# Reading a charged and greasy surface: a nanobody against enoyl-CoA hydratase

How does a small binder hold a surface that is strongly charged in one place and oily a short distance away? Arginine and lysine side chains call for acidic partners, exposed backbone calls for hydrogen bonds, and nonpolar patches call for side chains that shun water. The target is enoyl-CoA hydratase from Pseudomonadota, an enzyme family best known for adding water to a double bond during fatty acid breakdown. The binder is a nanobody, a single antibody domain that grips mainly through three loops, CDR1 to CDR3.

Structures and outcomes alike are computed, not measured: they are plausible predictions from a structural model that nobody has verified here.

Target sequence: MEFAKYETIRFERRDRVLTVIFNQPEKLNSFIERSHTELSTVFSDVAEDPESDIIVVTGSGRAFSAGGDILGMQRLRDTPVEFYKGIREAKKVVYSLLDCDKPVVAKVNGDAIGLGATVALFCDVVIATEEARLADPHNNVGLIAGDGGQIIWPQLIGYARAKHHLFTGEKINGKRAAEIGLIHAAVPAAELDAAVDAYVDRLSRLPAQSLRWTKATVNIPLKQLAHALMDVGMSYEGLASMTTADHGEAIKAFAEKRQPKFVGR

Starting nanobody: QVKLEESGGGLVQAGGSLRLSCAASGSISNIKVMGWFRQAPGKEREFVADIDLDEGSTYYADSVKGRFTIYRDNYKNTVYLQMNSLKPEDTAVYYCNAFESLQHKGYWGQGTQVTVSS

Co-folded model of the target and the binder:
């Protein structure tokens, strides 16, 4: 399979396992510009790879992914064509993860924030280090988790817990995330590689076509929900939230390293 | 605009030590992480170590764990890489890197040569 077009993502093969590695550790594997575009196509491409049956997703360096450029998105409201392209890419990220019929195991090696958390949580099985932190901090900067967090957090942990995290942006570490069902399991950092390898080896001993059809059928209601909610979520995040004074204040306060003073408009 | 200036490279015998430094200047208030990458001739640039300037946490590549230590000064505008038990395979140009969190931009220094002779 041809992956040479990917500049921000690295690929490793072991037997019929393909590992997708976010490979801009100097940017904490942020999804901006080229890496956001590559994220929007990678899961469609690995789904079509004839040499793999199981996908692993992980980050290089200290983080899984710091997510998208939520603090810099204000400039996009003055360039609606660029904003619309971003919406299309954001939708493709979620849709392609759900449409990939191969099992996708997220190996959460470190912090997964915003779109980073969304990518991890839309994977089929999530194994994290106990210390890795997941969060969706959109609301802390006057945005909402309209790029998929609003869909996946409630599906995994119910509305009460999901609203807490989406309102406050509170980080949850892997140990607690596993306890409440946000992720499948958490292990000490030194054991992460072995834990993921053991899980993937277990899947490799199962009939590949049955795994694919199990995922495809289990995902049908989640795909229907995603198609119902992504345009509304991105509209509230982009067109509504980015035009508020409070989003502008959040950006300014972050740049000035001070507490923001929100006014509710 | 962030400028990064590395220093401290040089020639050292195997088993020896060097300390690299990287001073950041310019618009540095939003620098969240600083660290080091290296590139040997004919190879890709690889991650070495970094430090979060707010939380103080450090992260190391497996190839340097236990031998290299990254730390920062009190003003958070300079980071150091203490390199002990150097091996010939540590020979590379070492680049300072800084991640600016407001615009999600990475900045690079010019590089400093480290050469470890056997």
């Amino acid at each position: 399979m041809e992956f040479a077009k990917y500049e921000t993502i690295r690929f490793e093969r072991r037997d019929r396992v393909l590992t997708v590695i976010f490979n801009q550790p100097e940017k904490l594997n942020s999804f901006i510009e080229r890496s956001h575009t590559e994220l929007s196509t990678v899961f469609s491409d690995v789904a079509e790879d004839p040499e793999s049956d199981i996908i692993v997703v992980t980050g290089s360096g200290r983080a899984f992914s710091a997510g998208g450029d939520i603090l810099g998105m204000q400039r996009l409201r003055d360039t609606p064509v660029e904003f619309y392209k971003g919406i299309r890419e954001a939708k493709k990220v979620v849709y392609s993860l759900l449409d990939c019929d191969k099992p996708v195991v997220a190996k959460v090696n470190g912090d997964a924030i915003g779109l980073g958390a969304t990518v991890a949580l839309f994977c089929d099985v999530v194994i994290a280090t106990e210390e890795a932190r997941l969060a969706d901090p959109h609301n802390n900067v006057g945005l909402i988790a309209g790029d998929g967090g609003q869909i996946i957090w409630p599906q995994l942990i119910g509305y009460a817990r999901a609203k807490h995290h989406l309102f406050t942006g509170e980080k949850i570490n892997g140990k607690r995330a596993a306890e409440i069902g946000l992720i499948h399991a958490a292990v000490p950092a030194a054991e992460l590689d072995a834990a993921v390898d053991a899980y993937v080896d277990r899947l490799s001993r199962l009939p590949a076509q049955s795994l694919r059809w199990t995922k495809a059928t289990v995902n049908i209601p989640l795909k229907q929900l995603a198609h119902a909610l992504m345009d509304v979520g991105m509209s509230y995040e982009g067109l509504a939230s980015m035009t508020t004074a409070d989003h502008g204040e959040a950006i300014k306060a972050f740049a000035e390293k001070r507490q923001p003073k929100f006014v509710g408009r | 605009q962030v400028k990064l200036e590395e220093s401290g490279g040089g020639l050292v015998q195997a088993g020896g030590s060097l300390r690299l430094s990287c001073a950041a200047s310019g618009s540095i208030s939003n620098i969240k992480v600083m660290g080091w990458f290296r590139q040997a001739p004919g190879k890709e640039r690889e991650f070495v170590a970094d430090i979060d300037l707010d939380e103080g946490s450090t992260y190391y590549a497996d190839s340097v764990k236990g031998r290299f230590t990254i730390y920062r000064d009190n003003y958070k505008n300079t980071v150091y890489l203490q390199m002990n038990s150097l091996k010939p395979e540590d020979t590379a140009v070492y680049y300072c890197n800084a991640f600016e969190s407001l615009q999600h931009k990475g900045y690079w220094g010019q590089g400093t040569q480290v050469t470890v002779s056997s």

Residues are numbered sequentially along each chain, not by an antibody scheme. In the starting model, the binder's CDR2 faces the target's G61, R62 and R133, while its CDR3 lies over the target's K27, L28, S30, L71, F254 and A255. Each variant is compared with the parent, the best design so far.

## CDR2 facing R62

What happens if the acid at position 50, in CDR2, becomes a nonpolar side chain of moderate size, D50V?

Prediction: this variant is far less likely to bind, by the model, and the parent stays. In the parent, the binder's D50 forms a salt bridge with the target's R62. Valine carries no charge, so it cannot replace that bond, which probably explains much of the loss. The variant's own pose is too uncertain to show what V50 does instead.

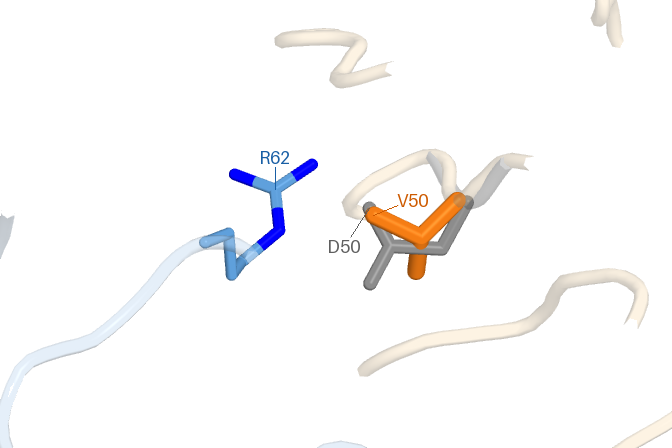
Close-up of D50V laid onto the earlier design's pose, with the old side chain in gray, the new one in orange and the target's R62 in blue. These views use one predicted model apiece and draw its polar contacts as dashes; the text counts only contacts that most of the models share.

Two positions along the same loop, can a rigid proline stand in for aspartate, as in D52P?

Prediction: the mutation is expected to be damaging, so the parent is kept. D52 hardly meets the target's R62, whereas P52 lies against it. Yet elsewhere the binder's E55 loses its salt bridge with the target's R133, S57 loses a hydrogen bond to R62, and the binder's D62 comes near the target's D193, another negative charge. These losses plausibly outweigh the new contact.

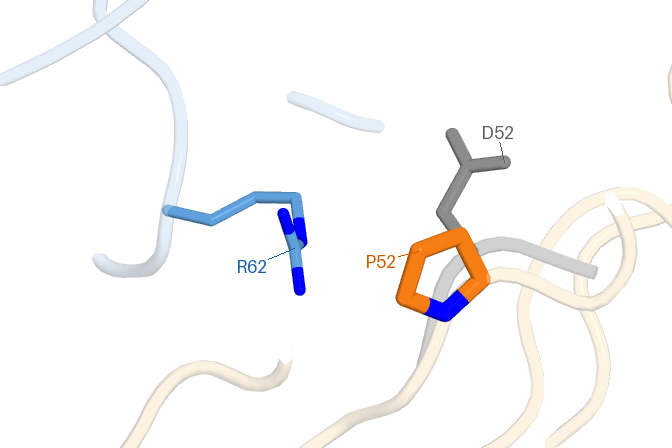
Close-up of D52P with the target's R62.

How much does the aromatic side chain at position 59, at the end of CDR2, contribute? Y59G removes it entirely.

Prediction: the variant is predicted to bind far worse, and the parent is unchanged. Y59 hydrogen-bonds to the backbone of the target's G61 and packs over both G61 and R62. Glycine keeps only a marginal contact with R62. Having no side chain, it can offer neither the ring nor the hydrogen bond, a likely reason for the drop.

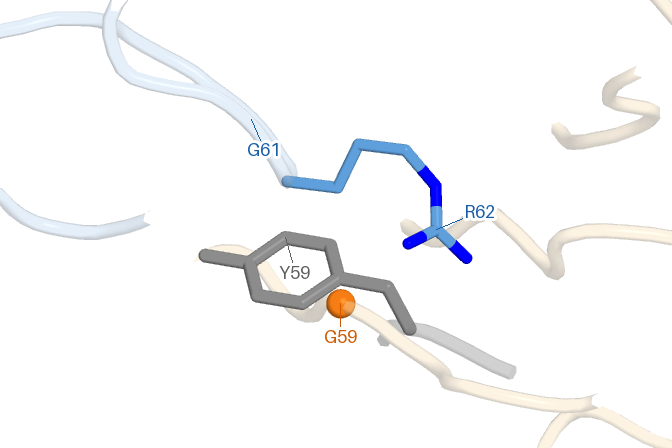
Close-up of Y59G with the target's G61 and R62.

If the side chain is swapped for a compact ring instead, does Y59P behave differently?

Prediction: Y59P underperforms the parent in silico, which therefore stays in place. P59 still rests on the target's R62, but the packing on G61 and the hydrogen bond to its backbone are gone. Proline's side chain has no polar group, so it presumably cannot make up for the lost bond.

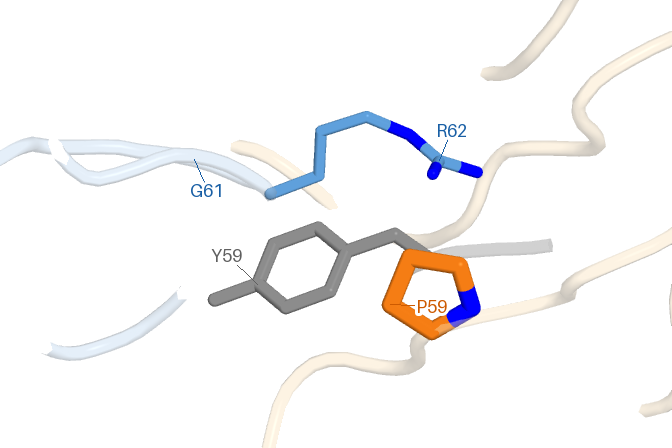
Close-up of Y59P with the target's G61 and R62.

Next door, would a large aromatic group find something to hold, as T58W tests?

Prediction: the modelled interaction gets weaker, and T58 is retained. Threonine only grazes the target's R62, and tryptophan does no more, despite its size. The listed contacts do not explain the decline.

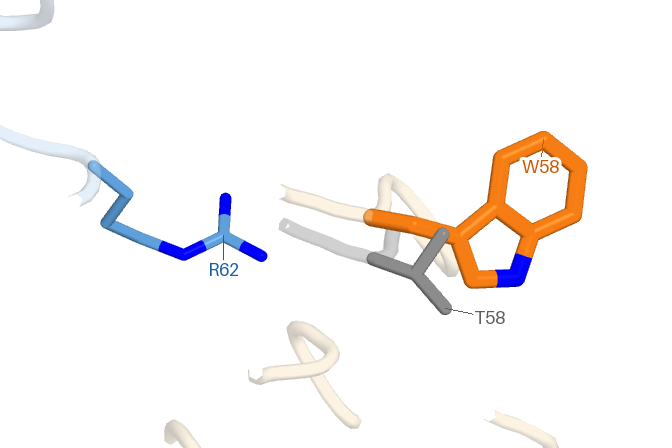
Close-up of T58W with the target's R62.

## CDR3 near E26

Position 106 lies late in CDR3 and holds a glycine. What does a long, positively charged side chain do there, in G106K?

Prediction: this variant is less likely to bind, by the model, so G106 remains in the parent. That is surprising from the contacts alone. G106 comes only marginally close to the target's K27, while K106 forms a salt bridge with the target's E26. The binder's K32, F99 and Q103 also gain packing, on L28, E26 and L71 respectively. The one listed loss is a hydrogen bond from the binder's H104 to the target's S30, and the contacts leave the result unexplained.

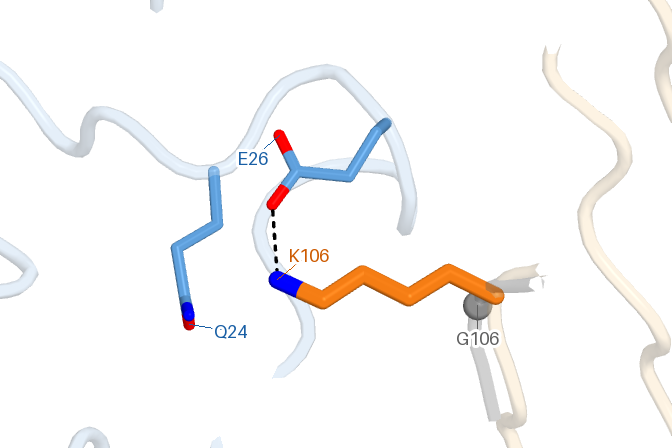
Close-up of G106K with the target's Q24 and E26.

## Position 52 and its neighbor S57

Back in CDR2, what if position 52 has no side chain at all, as in D52G?

Prediction: the mutation is predicted to make binding worse, and the parent keeps its aspartate. Neither D52 nor G52 does more than skim the target's R62. Around them, the binder's E55 trades its salt bridge with the target's R133 for one with R62, and V33 gains packing on R62. Glycine is unusually flexible, which may unsettle the loop, though the contacts do not prove it.

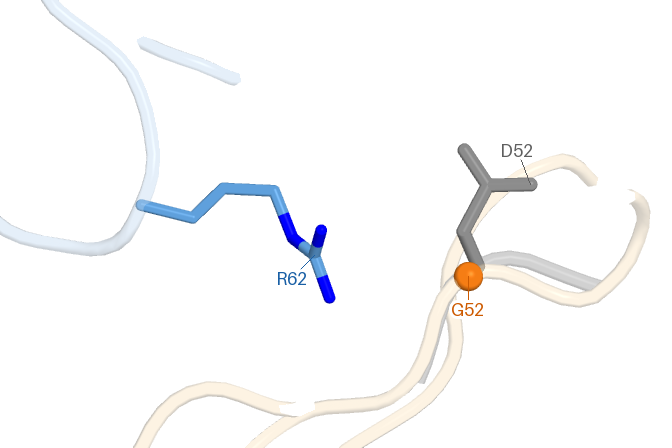
Close-up of D52G with the target's R62.

And if the same position takes a larger, nonpolar side chain, D52L?

Prediction: D52L outperforms the parent in silico and is carried forward. Where D52 scarcely met the target's R62, L52 packs on it, perhaps because leucine can lie along the nonpolar stretch of arginine's side chain. The surroundings shift too. The binder's K32 gains packing on L28, and H104 moves its hydrogen bond from S30 to D69, while N97 loses E26 and F99 loses L28.

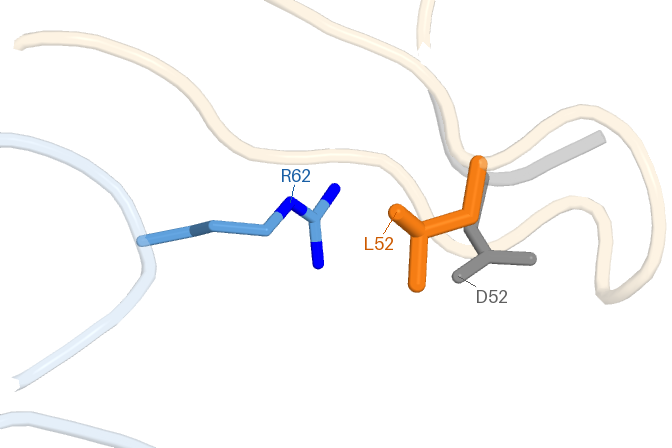
Close-up of D52L with the target's R62.

With leucine now in the parent, does a polar side chain of similar size serve as well, in L52N?

Prediction: the mutation is expected to be strongly damaging, so L52 stays. N52 loses the packing on the target's R62. The other shifts largely reverse: the binder's K32 leaves L28 and H104 returns from D69 to S30, while N97 and F99 regain E26 and L28. Asparagine's polar group is probably a poor substitute for leucine's nonpolar surface here.

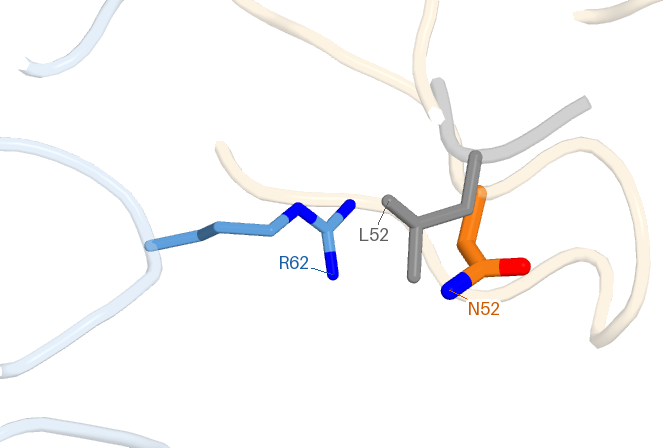
Close-up of L52N with the target's R62.

Can the small serine at position 57, also in CDR2, give way to the largest natural side chain, S57W?

Prediction: by the model, the variant is far less likely to bind, and the parent does not change. S57 makes two kinds of hydrogen bond to the target's R62, one from its backbone and one from its side chain. Tryptophan is much bulkier and probably does not fit where serine sits, but its placement is too uncertain to say more.

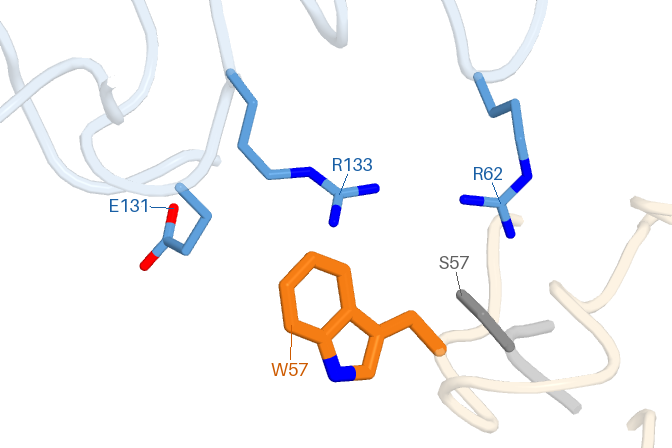
Close-up of S57W with the target's R62, E131 and R133.

## CDR3 over K27, S30 and F254

What does a single added hydroxyl do to the aromatic ring at position 99 in CDR3, in F99Y?

Prediction: the variant is predicted to bind better and becomes the parent. F99 packs on the target's E26 and K27. Y99 stays on K27, gives up E26 and gains a hydrogen bond to S30, which phenylalanine's purely nonpolar side chain could not make. That bond may well help, but the binder's D54 also gains a salt bridge with the target's K257, so the benefit may be shared.

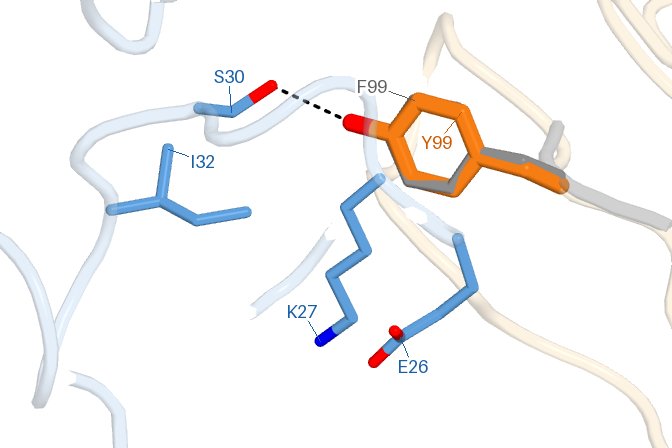
Close-up of F99Y with the target's E26, K27, S30 and I32.

Two residues on, what if a short serine becomes a long acid, S101E?

Prediction: the mutation is predicted to be advantageous, and E101 joins L52 and Y99 in the parent. S101 only brushes the target's F254, while E101 packs on both L71 and F254. The longer side chain probably covers more surface. No partner is seen for its negative charge, so the contacts do not credit a salt bridge.

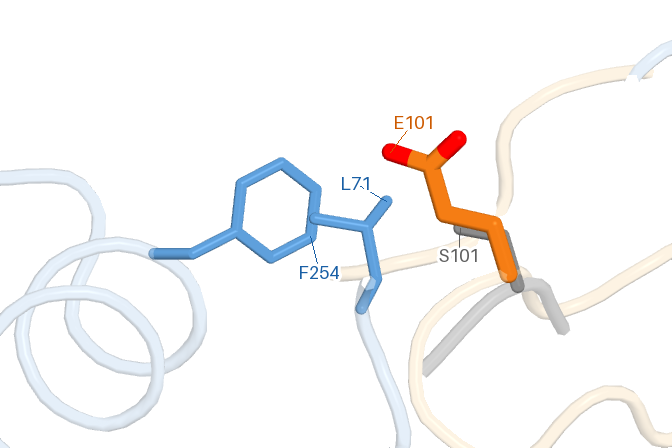
Close-up of S101E with the target's L71 and F254.

## Positions 53, 59 and 100

Does trimming one nonpolar side chain to another matter at position 53 of CDR2, in L53V?

Prediction: the change is tolerated, with binding expected to be about the same, and the parent keeps L53. Neither leucine nor valine holds a steady contact with the target, which fits the flat result.

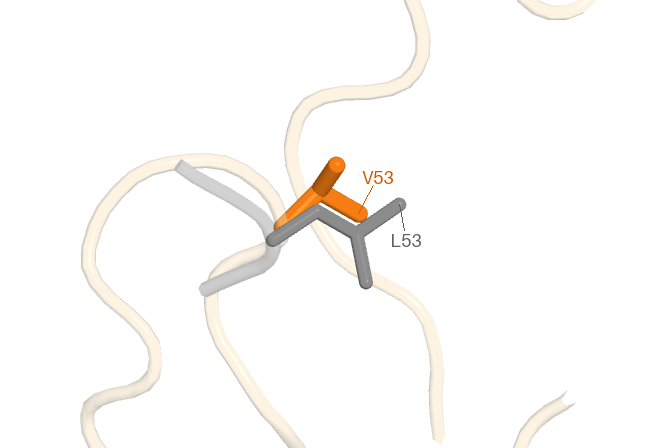
Close-up of L53V, where no target residue is close enough to be drawn.

Since the target's R62 is positively charged, could an acid replace the tyrosine beside it, in Y59E?

Prediction: the modelled interaction gets much weaker, so Y59 remains. E59 still packs on R62, but no salt bridge appears, and both the packing on G61 and the hydrogen bond to its backbone vanish. The binder's V33 also loses L28, while Y99 regains E26. A negative charge apparently does not make up for the missing aromatic ring.

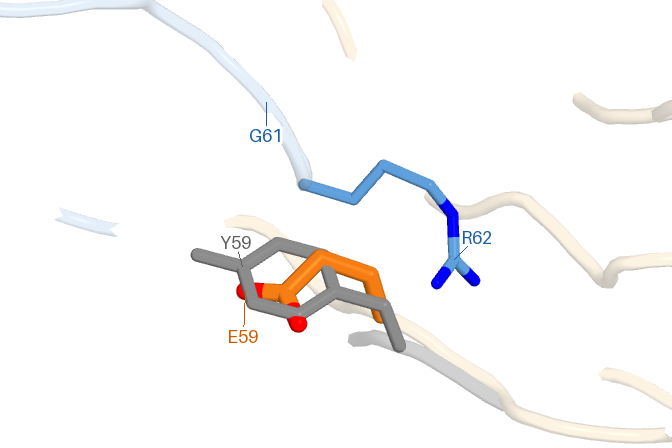
Close-up of Y59E with the target's G61 and R62.

At position 100 in CDR3, does it matter if the acid is one carbon shorter, in E100D?

Prediction: the variant is expected to bind about as well as the parent, which is left as it is. Neither side chain has a lasting contact with the target, and the charge is the same, so little change is unsurprising.

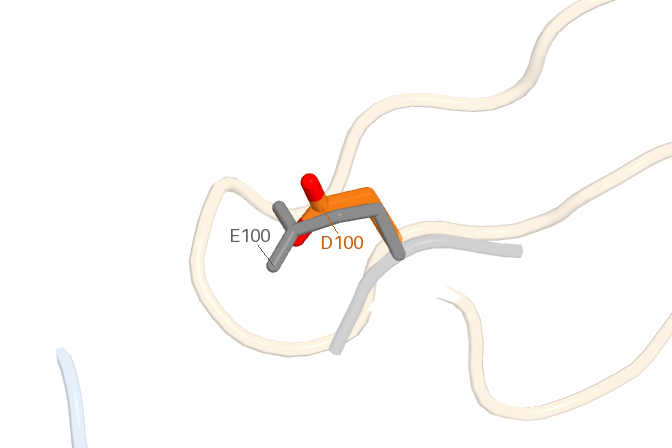
Close-up of E100D, where no target residue is close enough to be drawn.

## The whole interface

The best design overall combines D52L + F99Y + S101E, and the model predicts a large improvement over the starting nanobody.

Final nanobody: QVKLEESGGGLVQAGGSLRLSCAASGSISNIKVMGWFRQAPGKEREFVADILLDEGSTYYADSVKGRFTIYRDNYKNTVYLQMNSLKPEDTAVYYCNAYEELQHKGYWGQGTQVTVSS

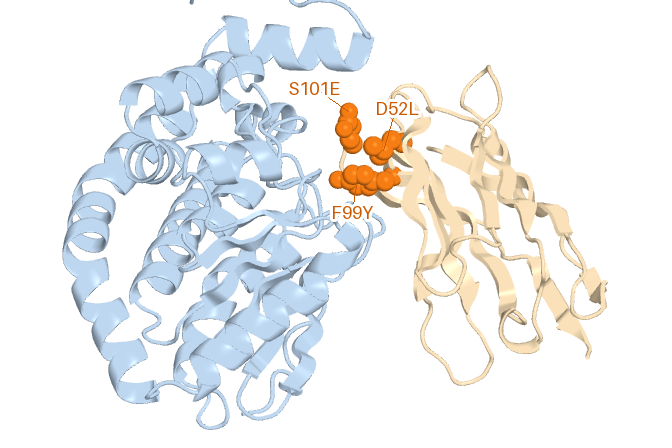
The whole final complex, with the target in pale blue, the binder in pale orange and the side chains that differ from the start as orange spheres.

What does this target want from a binder? Above all, the predictions favor a CDR2 built around the target's R62. They favor an acid at position 50 to pair with it, and a small serine at 57 to hydrogen-bond to it, though each rests on one variant. At 52 they favor leucine: aspartate, proline, glycine and asparagine all fare worse. At 59 they favor tyrosine, because glycine, proline and glutamate all lose the contacts with G61, and packing on R62 alone does not rescue the last two.

In CDR3, the predictions favor an aromatic ring with a hydroxyl at 99, near K27 and S30, and a long side chain at 101 that covers L71 and F254. Positions 53 and 100 appear to accept close relatives of what they hold.

The predictions advise against bulk at 57 and 58, and against lysine at 106, even though it gains a salt bridge. One new contact is not enough to judge a mutation by; what the neighboring residues lose or gain deserves the same attention.